# Side-chain changes in a minibinder against a DinB superfamily protein

The target was a DinB superfamily protein from Ekhidna.

Target sequence: MKKTINEKLKRLEADQEKMFRSIEGISEEKLSDQSYGWSIIQVMSHLNDAETASLKYMQKKVQAGDKMQDSGIGNAFRMRLTNMALKSSLKWKAPSYISNPPAYPLNEMKSKWAETRKAIQQFVDEYPEQWMDKLVYKHPMGGRQNLERAVDSFIYHQIHHLHQIKRIKKQLGL

Starting binder sequence: SLEELTEMLIKKLLPILLKEYEKDINDNDKDFKEYYGDAIPSIPEAAKMYTVALVLLAKEILAAQ

Predicted complex (target, then binder):
Amino acid sequence: MKKTINEKLKRLEADQEKMFRSIEGISEEKLSDQSYGWSIIQVMSHLNDAETASLKYMQKKVQAGDKMQDSGIGNAFRMRLTNMALKSSLKWKAPSYISNPPAYPLNEMKSKWAETRKAIQQFVDEYPEQWMDKLVYKHPMGGRQNLERAVDSFIYHQIHHLHQIKRIKKQLGL
Amino acid sequence: SLEELTEMLIKKLLPILLKEYEKDINDNDKDFKEYYGDAIPSIPEAAKMYTVALVLLAKEILAAQ
Repeated sequence: MKKTINEKLKRLEADQEKMFRSIEGISEEKLSDQSYGWSIIQVMSHLNDAETASLKYMQKKVQAGDKMQDSGIGNAFRMRLTNMALKSSLKWKAPSYISNPPAYPLNEMKSKWAETRKAIQQFVDEYPEQWMDKLVYKHPMGGRQNLERAVDSFIYHQIHHLHQIKRIKKQLGL
Repeated sequence: SLEELTEMLIKKLLPILLKEYEKDINDNDKDFKEYYGDAIPSIPEAAKMYTVALVLLAKEILAAQ
């Protein structure tokens, strides 16, 4: 149901605004500091890159239309388990092949991420209601999912990396 | 007990989850591989994540009682 998905997109935006407020006043030098691994900017860049990849996948998959497979209980269960792990504050090491997300000045990072979020909103706005149960998405851990669960994964992925940003702030004395 | 429920969930569900995961990474989804590439976890990495998820699920089930 699109009303529920739009409420989740509003939550995603609100949580992003809270993240931006939590880094307000931090210098560009500190935002880009890699002394303890990824910088705060790189964490944000990674989130944007993951959302971009997910959107590109869904934009391609939706072209199959009615030929897309329907979601079942197994799909929902796998994604719920994935989100429970991502929501937790337990530390996961990101896969090592994503070693250095690109870094940008804060305002440019915000602008790039806003463009991605606008494109996601547009995709949801244009998404046919009759396909809400179709497996339009494939999560790297959660497997094939419908649109609502793709948006859920964006929310929990952002929560997961908010924990990482909080740790970086502590490591930097912020 | 939490330990008994956790052991049961892992014993019963982890093999099923890993079998489904293996099917996902071995299918012919060229777009998935193109867009996620090396971001796709290995089988051992997926096993660790599902195991943590199942521990959390056991906790959730007991808390609901």

All structures and binding outcomes below were computed predictions, and none was measured.

## 1. Phe32Asn

The first candidate carried Phe32Asn in the binder's second helix, where the phenylalanine lay against target Tyr57, Lys138, His139 and Pro140. The change was predicted neither to help nor to hurt binding, so the starting design remained the incumbent, the best design so far.

Asn32 kept only the Lys138 contact. Elsewhere, binder Glu20 and Asp29 lost some packing, while binder Val52 reached target Leu90. The contacts did not explain why removing the ring cost so little.

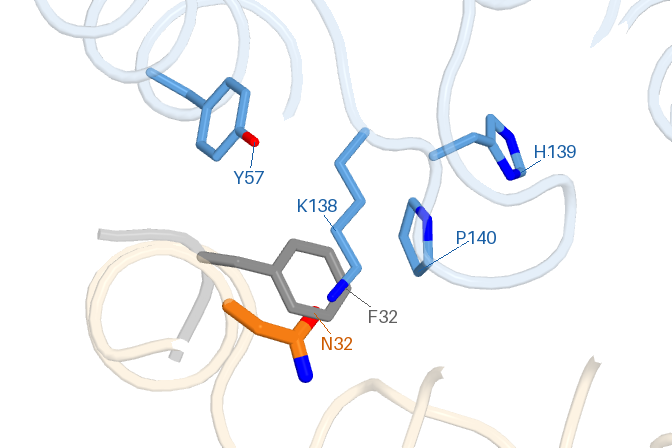
Phe32Asn is shown with the old side chain in gray, the new one in orange, and target Tyr57, Lys138, His139 and Pro140 in blue. These views use one predicted model apiece and draw its polar contacts as dashes; some don't hold up in repeat predictions, and the text doesn't count them.

## 2. Tyr36Phe

Binder Tyr36, also in the second helix, touched target Ala53 and Pro140 and formed a hydrogen bond with Ser54. With Tyr36Phe, the binder was predicted to hold the target more firmly, and this candidate became the incumbent.

Phe36 gave up the hydrogen bond but rested against target Ala53, Ser54, Tyr57, Tyr137 and Pro140. A buried hydroxyl must repay the cost of leaving water, and this site probably gained more from a snug nonpolar ring than from the bond.

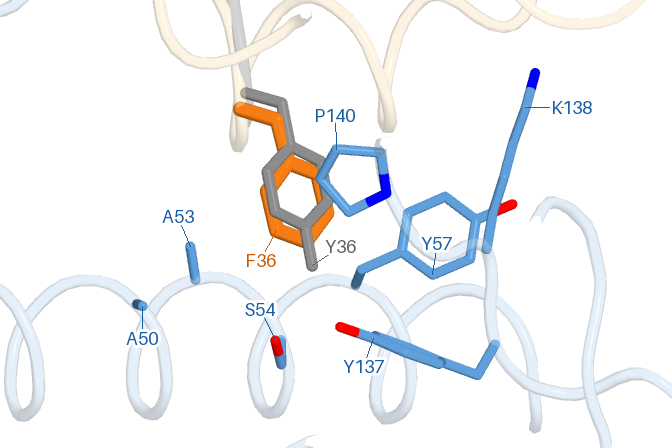
Tyr36Phe is shown among target residues including Ala53, Ser54, Tyr57, Tyr137 and Pro140.

## 3. Asp31Glu and Asp38Asn

This candidate combined Asp31Glu in the second helix with Asp38Asn in the following loop. Binder Asp31 touched target Tyr57 and formed a salt bridge with Lys60, whereas binder Asp38 only grazed target Tyr97 and Ile98. Binding was expected to be on par with the incumbent's, and neither change was kept.

Glu31 stayed against both neighbors without the salt bridge, and Asn38 remained peripheral. Neither that bridge nor the loop's charge appeared essential.

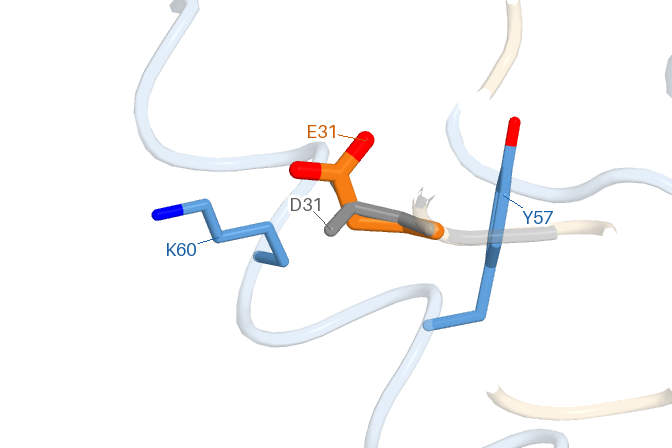
Asp31Glu is shown beside target Tyr57 and Lys60.

## 4. Leu57Phe

In the binder's third helix, Leu57 contacted target Phe77 and Leu81. Under Leu57Phe, the predicted affinity did not move, and leucine was retained.

The ring kept both contacts and added target Met84. Leucine may already have supplied most of the useful burial on this hydrophobic stretch of target helix.

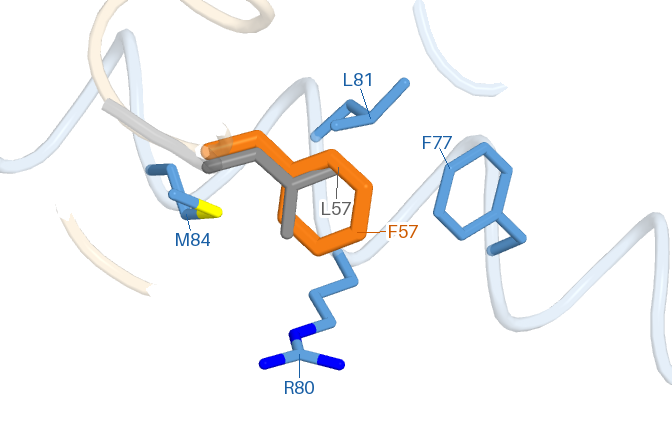
Leu57Phe is shown with target Phe77, Arg80, Leu81 and Met84.

## 5. Asp27Glu

Asp27, in the binder's first helix, formed salt bridges with target Lys138 and Arg144. In computed binding, Asp27Glu against the incumbent was a tie, so aspartate stayed.

Glu27 made the same two bridges. The long, flexible lysine and arginine side chains could presumably accommodate a carboxylate set one methylene farther out.

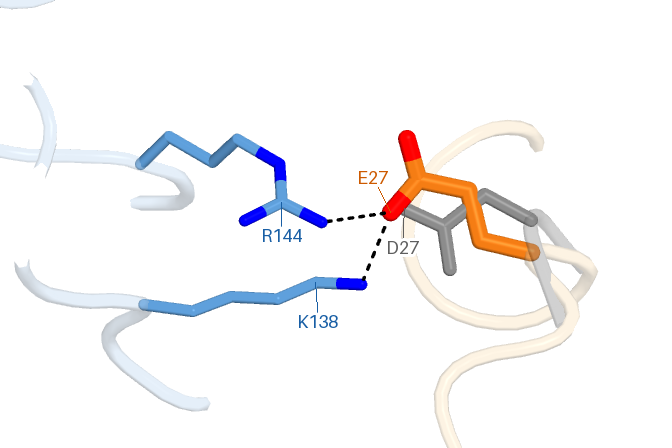
Asp27Glu is shown beside target Lys138 and Arg144.

## 6. Phe32Leu and Lys48Arg

Phe32Leu replaced the ring lying against target Tyr57, Lys138, His139 and Pro140, while Lys48Arg altered a third-helix residue that just brushed target Trp92. Together they were predicted to hurt binding severely, and both were discarded.

Leu32 reached only target Lys138, and Arg48 made glancing contact with target Trp92 and Lys93. Binder Asp27 lost its bridge to target Arg144, and binder Asp29 and Phe36 no longer leaned on target Tyr57. Disturbance around position 32 seemed the likelier cause, although the two changes were not separated.

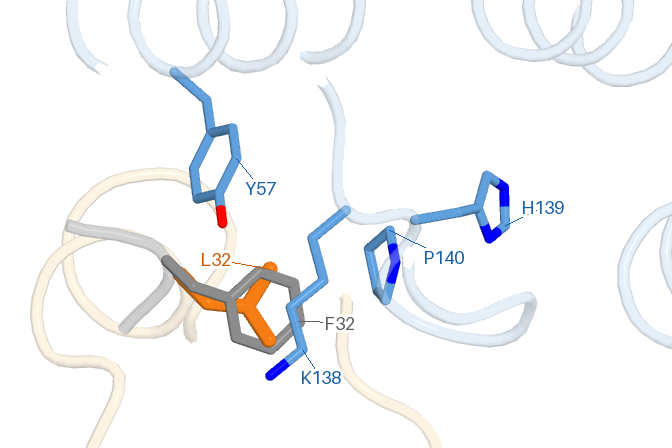
Phe32Leu is shown with target Tyr57, Lys138, His139 and Pro140.

## 7. Leu13Val

Leu13, in the binder's first helix, made only marginal contact with target Phe77. With Leu13Val, the modelled binder held the target about as firmly, and the incumbent stood.

Valine likewise skimmed Phe77, and binder Val52 lost contact with target Trp92. Shortening a side chain that buried so little probably left little to lose.

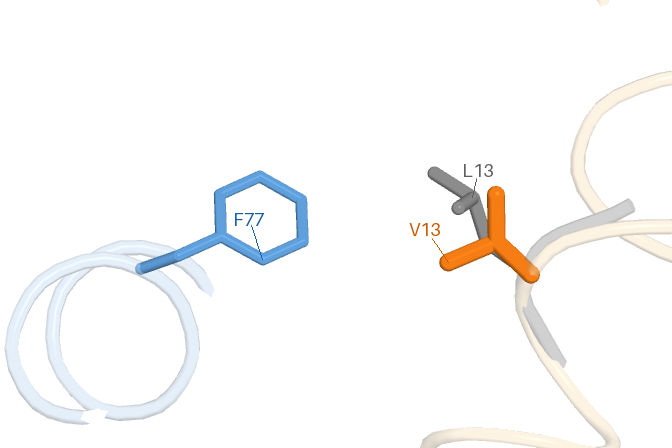
Leu13Val is shown next to target Phe77.

## 8. Phe32Val

Phe32Val put a small, branched side chain in place of the ring that spanned target Tyr57 and the Lys138 to Pro140 segment. Binding was expected to be weaker than the incumbent's, so phenylalanine remained.

Val32 still touched Tyr57 and Lys138, and binder Asn28 gained a hydrogen bond to the latter. However, binder Asp27 lost both salt bridges, and binder Asp29 lost its packing against target Tyr57. Ring loss alone was an incomplete explanation, since asparagine had been tolerated, albeit before Tyr36Phe. The leucine and valine candidates both disrupted Asp27's charge pairing, which may have mattered more.

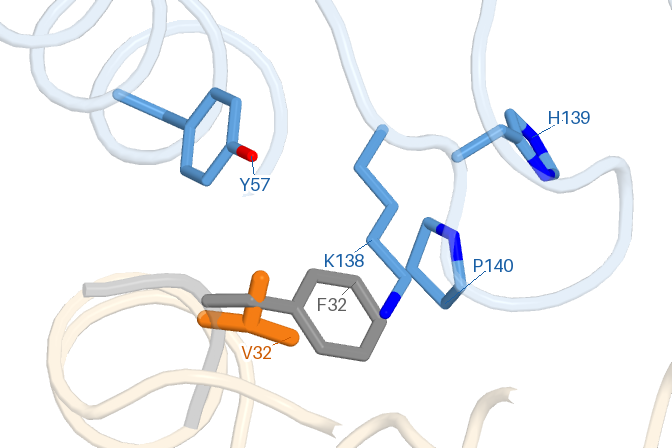
Phe32Val is shown among target Tyr57, Lys138, His139 and Pro140.

## 9. Asp29Ile and Pro41Phe

Asp29Ile and Pro41Phe altered both of the binder's connecting loops. Asp29 lay against target Tyr57, hydrogen-bonded to it and formed a salt bridge with Arg144, while binder Pro41 rested on target Pro140 and Met141. Under these changes, the predicted affinity moved sharply downward, and the pair was rejected.

Ile29 found no lasting contact, and Phe41 touched target Pro95 and Met141. Binder Asn28 engaged target Lys138, but binder Asp24 lost its packing there and Asp27 lost both bridges. Breaking up this acidic cluster plausibly explained the decline, though the bulky Phe41 could have contributed.

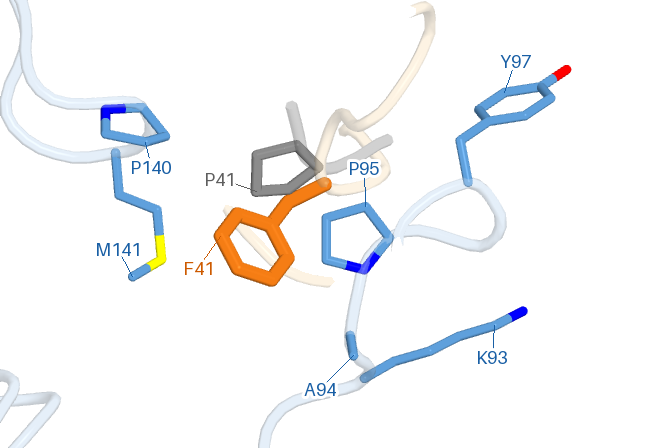
Pro41Phe is shown with target residues including Pro95, Tyr97, Pro140 and Met141.

## 10. Leu13Phe and Pro41Val

Leu13Phe enlarged the residue at the edge of target Phe77, and Pro41Val replaced the loop proline lying on target Pro140 and Met141. In predicted binding, the advantage went to the candidate, which became the incumbent with both changes.

Phe13 now lay against Phe77, whereas Val41 only grazed Met141. Binder Leu17 and Ala39 gained contacts with target Arg78 and Pro140, respectively, and binder Phe32 lost target His139. Aromatic packing, a resettled loop or both could have produced the gain.

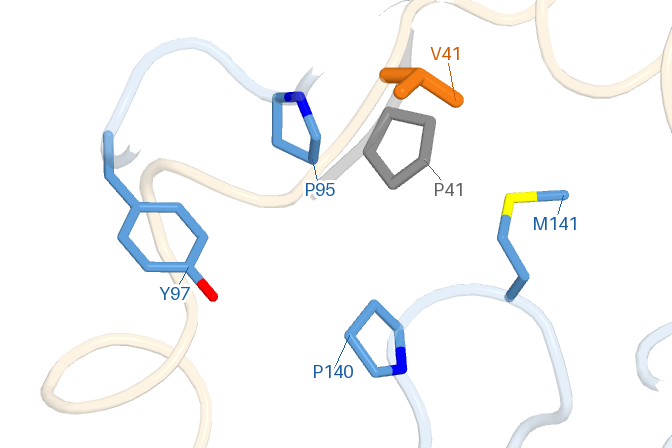
Pro41Val is shown beside target Pro95, Tyr97, Pro140 and Met141.

## 11. Glu34Lys and Tyr35Glu

Glu34Lys and Tyr35Glu changed neighbors in the binder's second helix. The glutamate scarcely reached target Lys60, while the tyrosine covered target Ala53, Lys56, Tyr57 and Lys60. The pair neither helped nor hurt computed binding and was not carried forward.

Lys34 brought a like charge near Lys60, and Glu35 kept only the Ala53 and Lys56 contacts. Both looked unfavorable, so the contacts did not account for the tie.

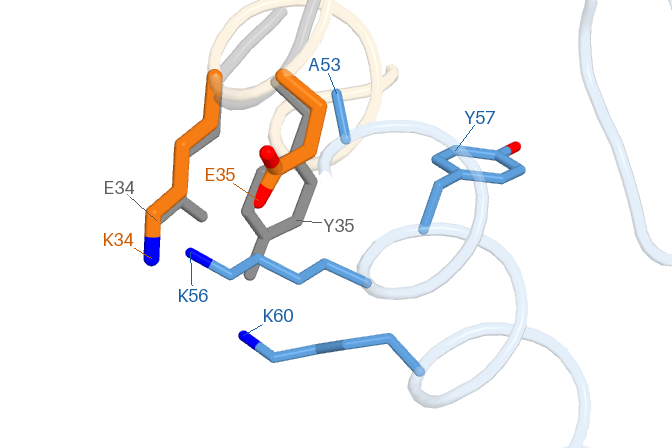
Tyr35Glu and Glu34Lys are shown with target Ala53, Lys56, Tyr57 and Lys60.

## 12. Glu20Gln

Binder Glu20, in the first helix, lightly touched target Arg78. With Glu20Gln, the binder was predicted to hold the target just as firmly, and glutamate stayed.

Gln20 was equally peripheral, and binder Asp29 gained a salt bridge to target Lys138. The charge at position 20 had not been paired with Arg78, which probably made it dispensable.

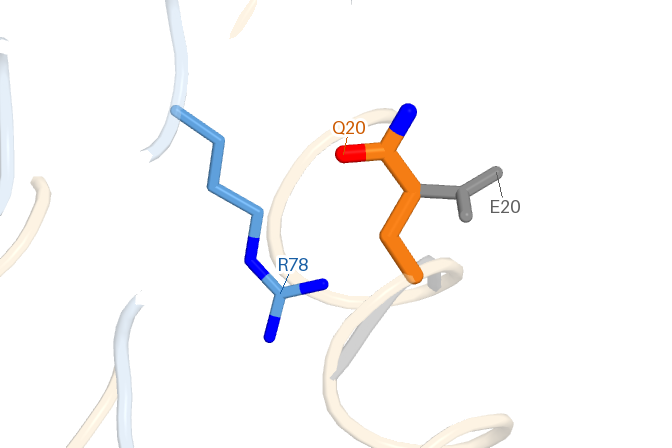
Glu20Gln is shown next to target Arg78.

## 13. Ala39Met

Ala39, in the binder's second loop, sat against target Pro95, Tyr97 and Pro140. For Ala39Met, binding was expected to match the incumbent's, so alanine was retained.

Methionine reached target Asp49 and Ala50 instead. Binder Asp38 gained contact with target Ile98 and a hydrogen bond to the Ser99 backbone, while binder Met49 lost target Ala85. One set of contacts had apparently been traded for another of similar worth.

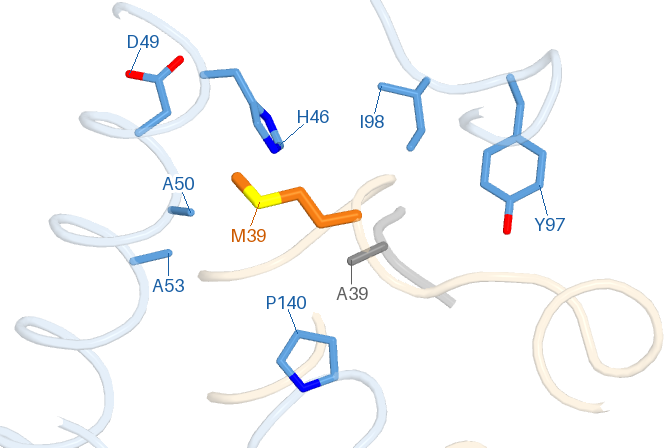
Ala39Met is shown among target residues including Asp49, Ala50, Tyr97 and Pro140.

## 14. Met49Val

From the binder's third helix, Met49 contacted target Thr82, Ala85, Leu86, Trp92 and Met141. Under Met49Val, the modelled affinity stayed about level, and the change was not kept.

Valine retained only Trp92 and Met141. Binder Val52 lost target Trp92, while binder Glu45 gained a hydrogen bond to the backbone of target Lys93. That bond may have compensated, or the two retained contacts may have been the important ones.

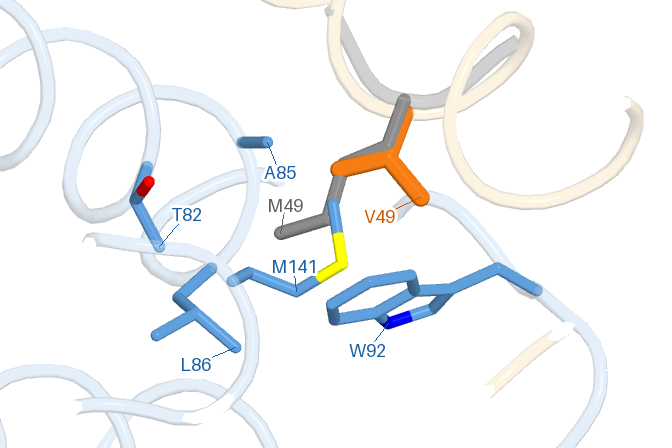
Met49Val is shown with target Thr82, Ala85, Leu86, Trp92 and Met141.

## 15. Phe32Tyr and Glu60Asp

Phe32Tyr added a hydroxyl to the ring touching target Tyr57, Lys138 and Pro140. Glu60Asp shortened a third-helix residue that formed a salt bridge with target Arg80 and lay against Met84. The predicted comparison with the incumbent was a tie, and neither change was adopted.

Tyr32 kept the ring's contacts, but Asp60 hardly reached its partners. Binder Asp29 and Asp31 formed bridges to target Lys61, with Asp31 giving up its bridge to target Lys60, and binder Phe36 lost target Tyr137 and Pro140. These gains and losses may have cancelled.

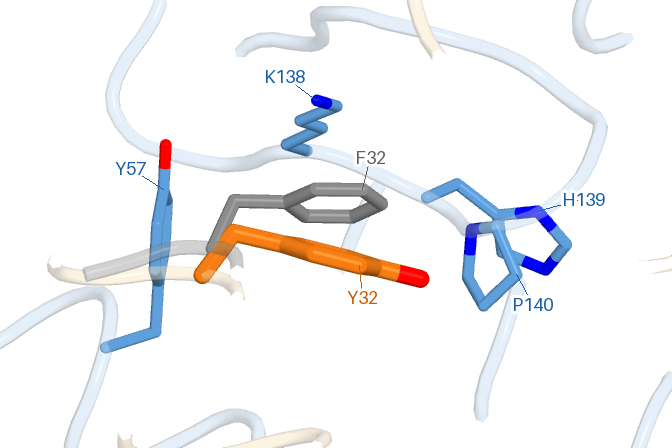
Phe32Tyr is shown beside target Tyr57, Lys138, His139 and Pro140.

## 16. Tyr21His

Tyr21, in the binder's first helix, rested against target Met141. When Tyr21His was evaluated, it helped predicted binding, and the candidate became the incumbent.

His21 kept that contact and added hydrogen bonds to target Arg78 and the Met141 backbone. Binder Val41 also gained a backbone-to-backbone hydrogen bond with target Pro140, and packing shifted along the target helix from Phe77 to Met84. The compact imidazole, able both to donate and to accept a hydrogen bond, probably suited these polar partners better than the longer tyrosine.

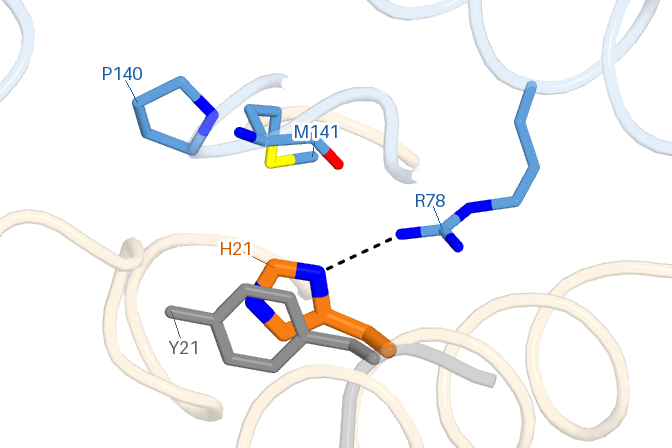
Tyr21His is shown with target Arg78, Pro140 and Met141.

## 17. Asp24Tyr and Leu57Phe

Asp24Tyr replaced a first-helix residue that formed a salt bridge with target Arg78 and both touched Lys138 and hydrogen-bonded to it through the binder backbone. It was paired with Leu57Phe, where the leucine now contacted only target Phe77. With both changes, the binder was predicted to hold the target less firmly, and the incumbent stood.

Tyr24 lay against target Arg78, Lys138 and Gly143 and bonded to the His139 backbone, while binder Phe57 again covered target Phe77, Leu81 and Met84. Because Leu57Phe alone had been neutral in an earlier incumbent, Asp24Tyr was the likelier cause. Its added packing apparently did not repay the lost salt bridge.

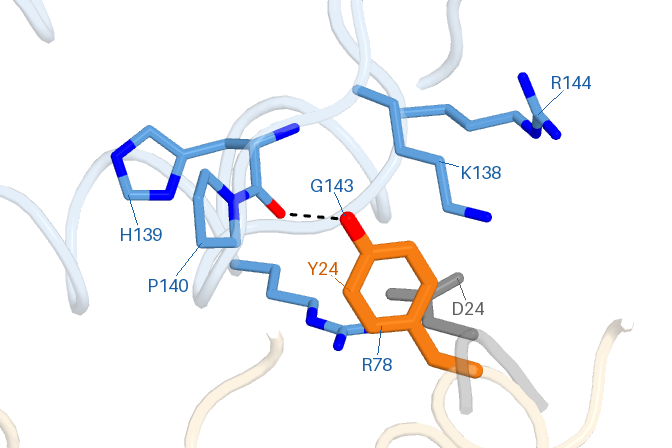
Asp24Tyr is shown among target residues including Arg78, Lys138, His139 and Gly143.

## The resulting design and the target's preferences

The best design was candidate 16, which carried Leu13Phe, Tyr21His, Tyr36Phe and Pro41Val. Its predicted binding was far better than the starting design's, and its interface was modelled with confidence.

Final binder sequence: SLEELTEMLIKKFLPILLKEHEKDINDNDKDFKEYFGDAIVSIPEAAKMYTVALVLLAKEILAAQ

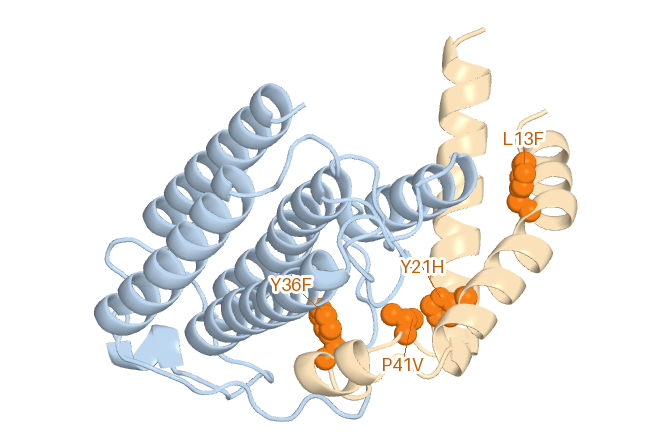
The whole final complex is shown with the target in pale blue, the binder in pale orange, and the side chains that differ from the start as orange spheres.

The predictions favored acidic side chains at binder positions 24, 27 and 29, facing target Arg78, Lys138 and Arg144, with either aspartate or glutamate serving at 27. They preferred histidine at binder position 21, linking target Arg78 to the Met141 backbone, and phenylalanine at binder position 36, against target Ala53, Ser54, Tyr57 and Pro140. An aromatic ring was the safest choice at binder position 32, although asparagine was tolerated in the starting design. Binder Phe13 and Val41 were favored as a pair.

Nonpolar residues of the binder's first and third helices covered target Phe77, Leu81, Met84 and Trp92, while binder Tyr50, never varied, hydrogen-bonded to target Arg78 and Met141. More bulk at binder positions 39 and 57, or less at 49, made little predicted difference.

The predictions argued against leucine or valine at binder position 32 and against bulky uncharged replacements for Asp24 or Asp29, though only Phe32Val was tested alone. Every candidate with weaker predicted binding had lost at least one salt bridge from the binder's acidic cluster, which made those pairings the first feature to preserve.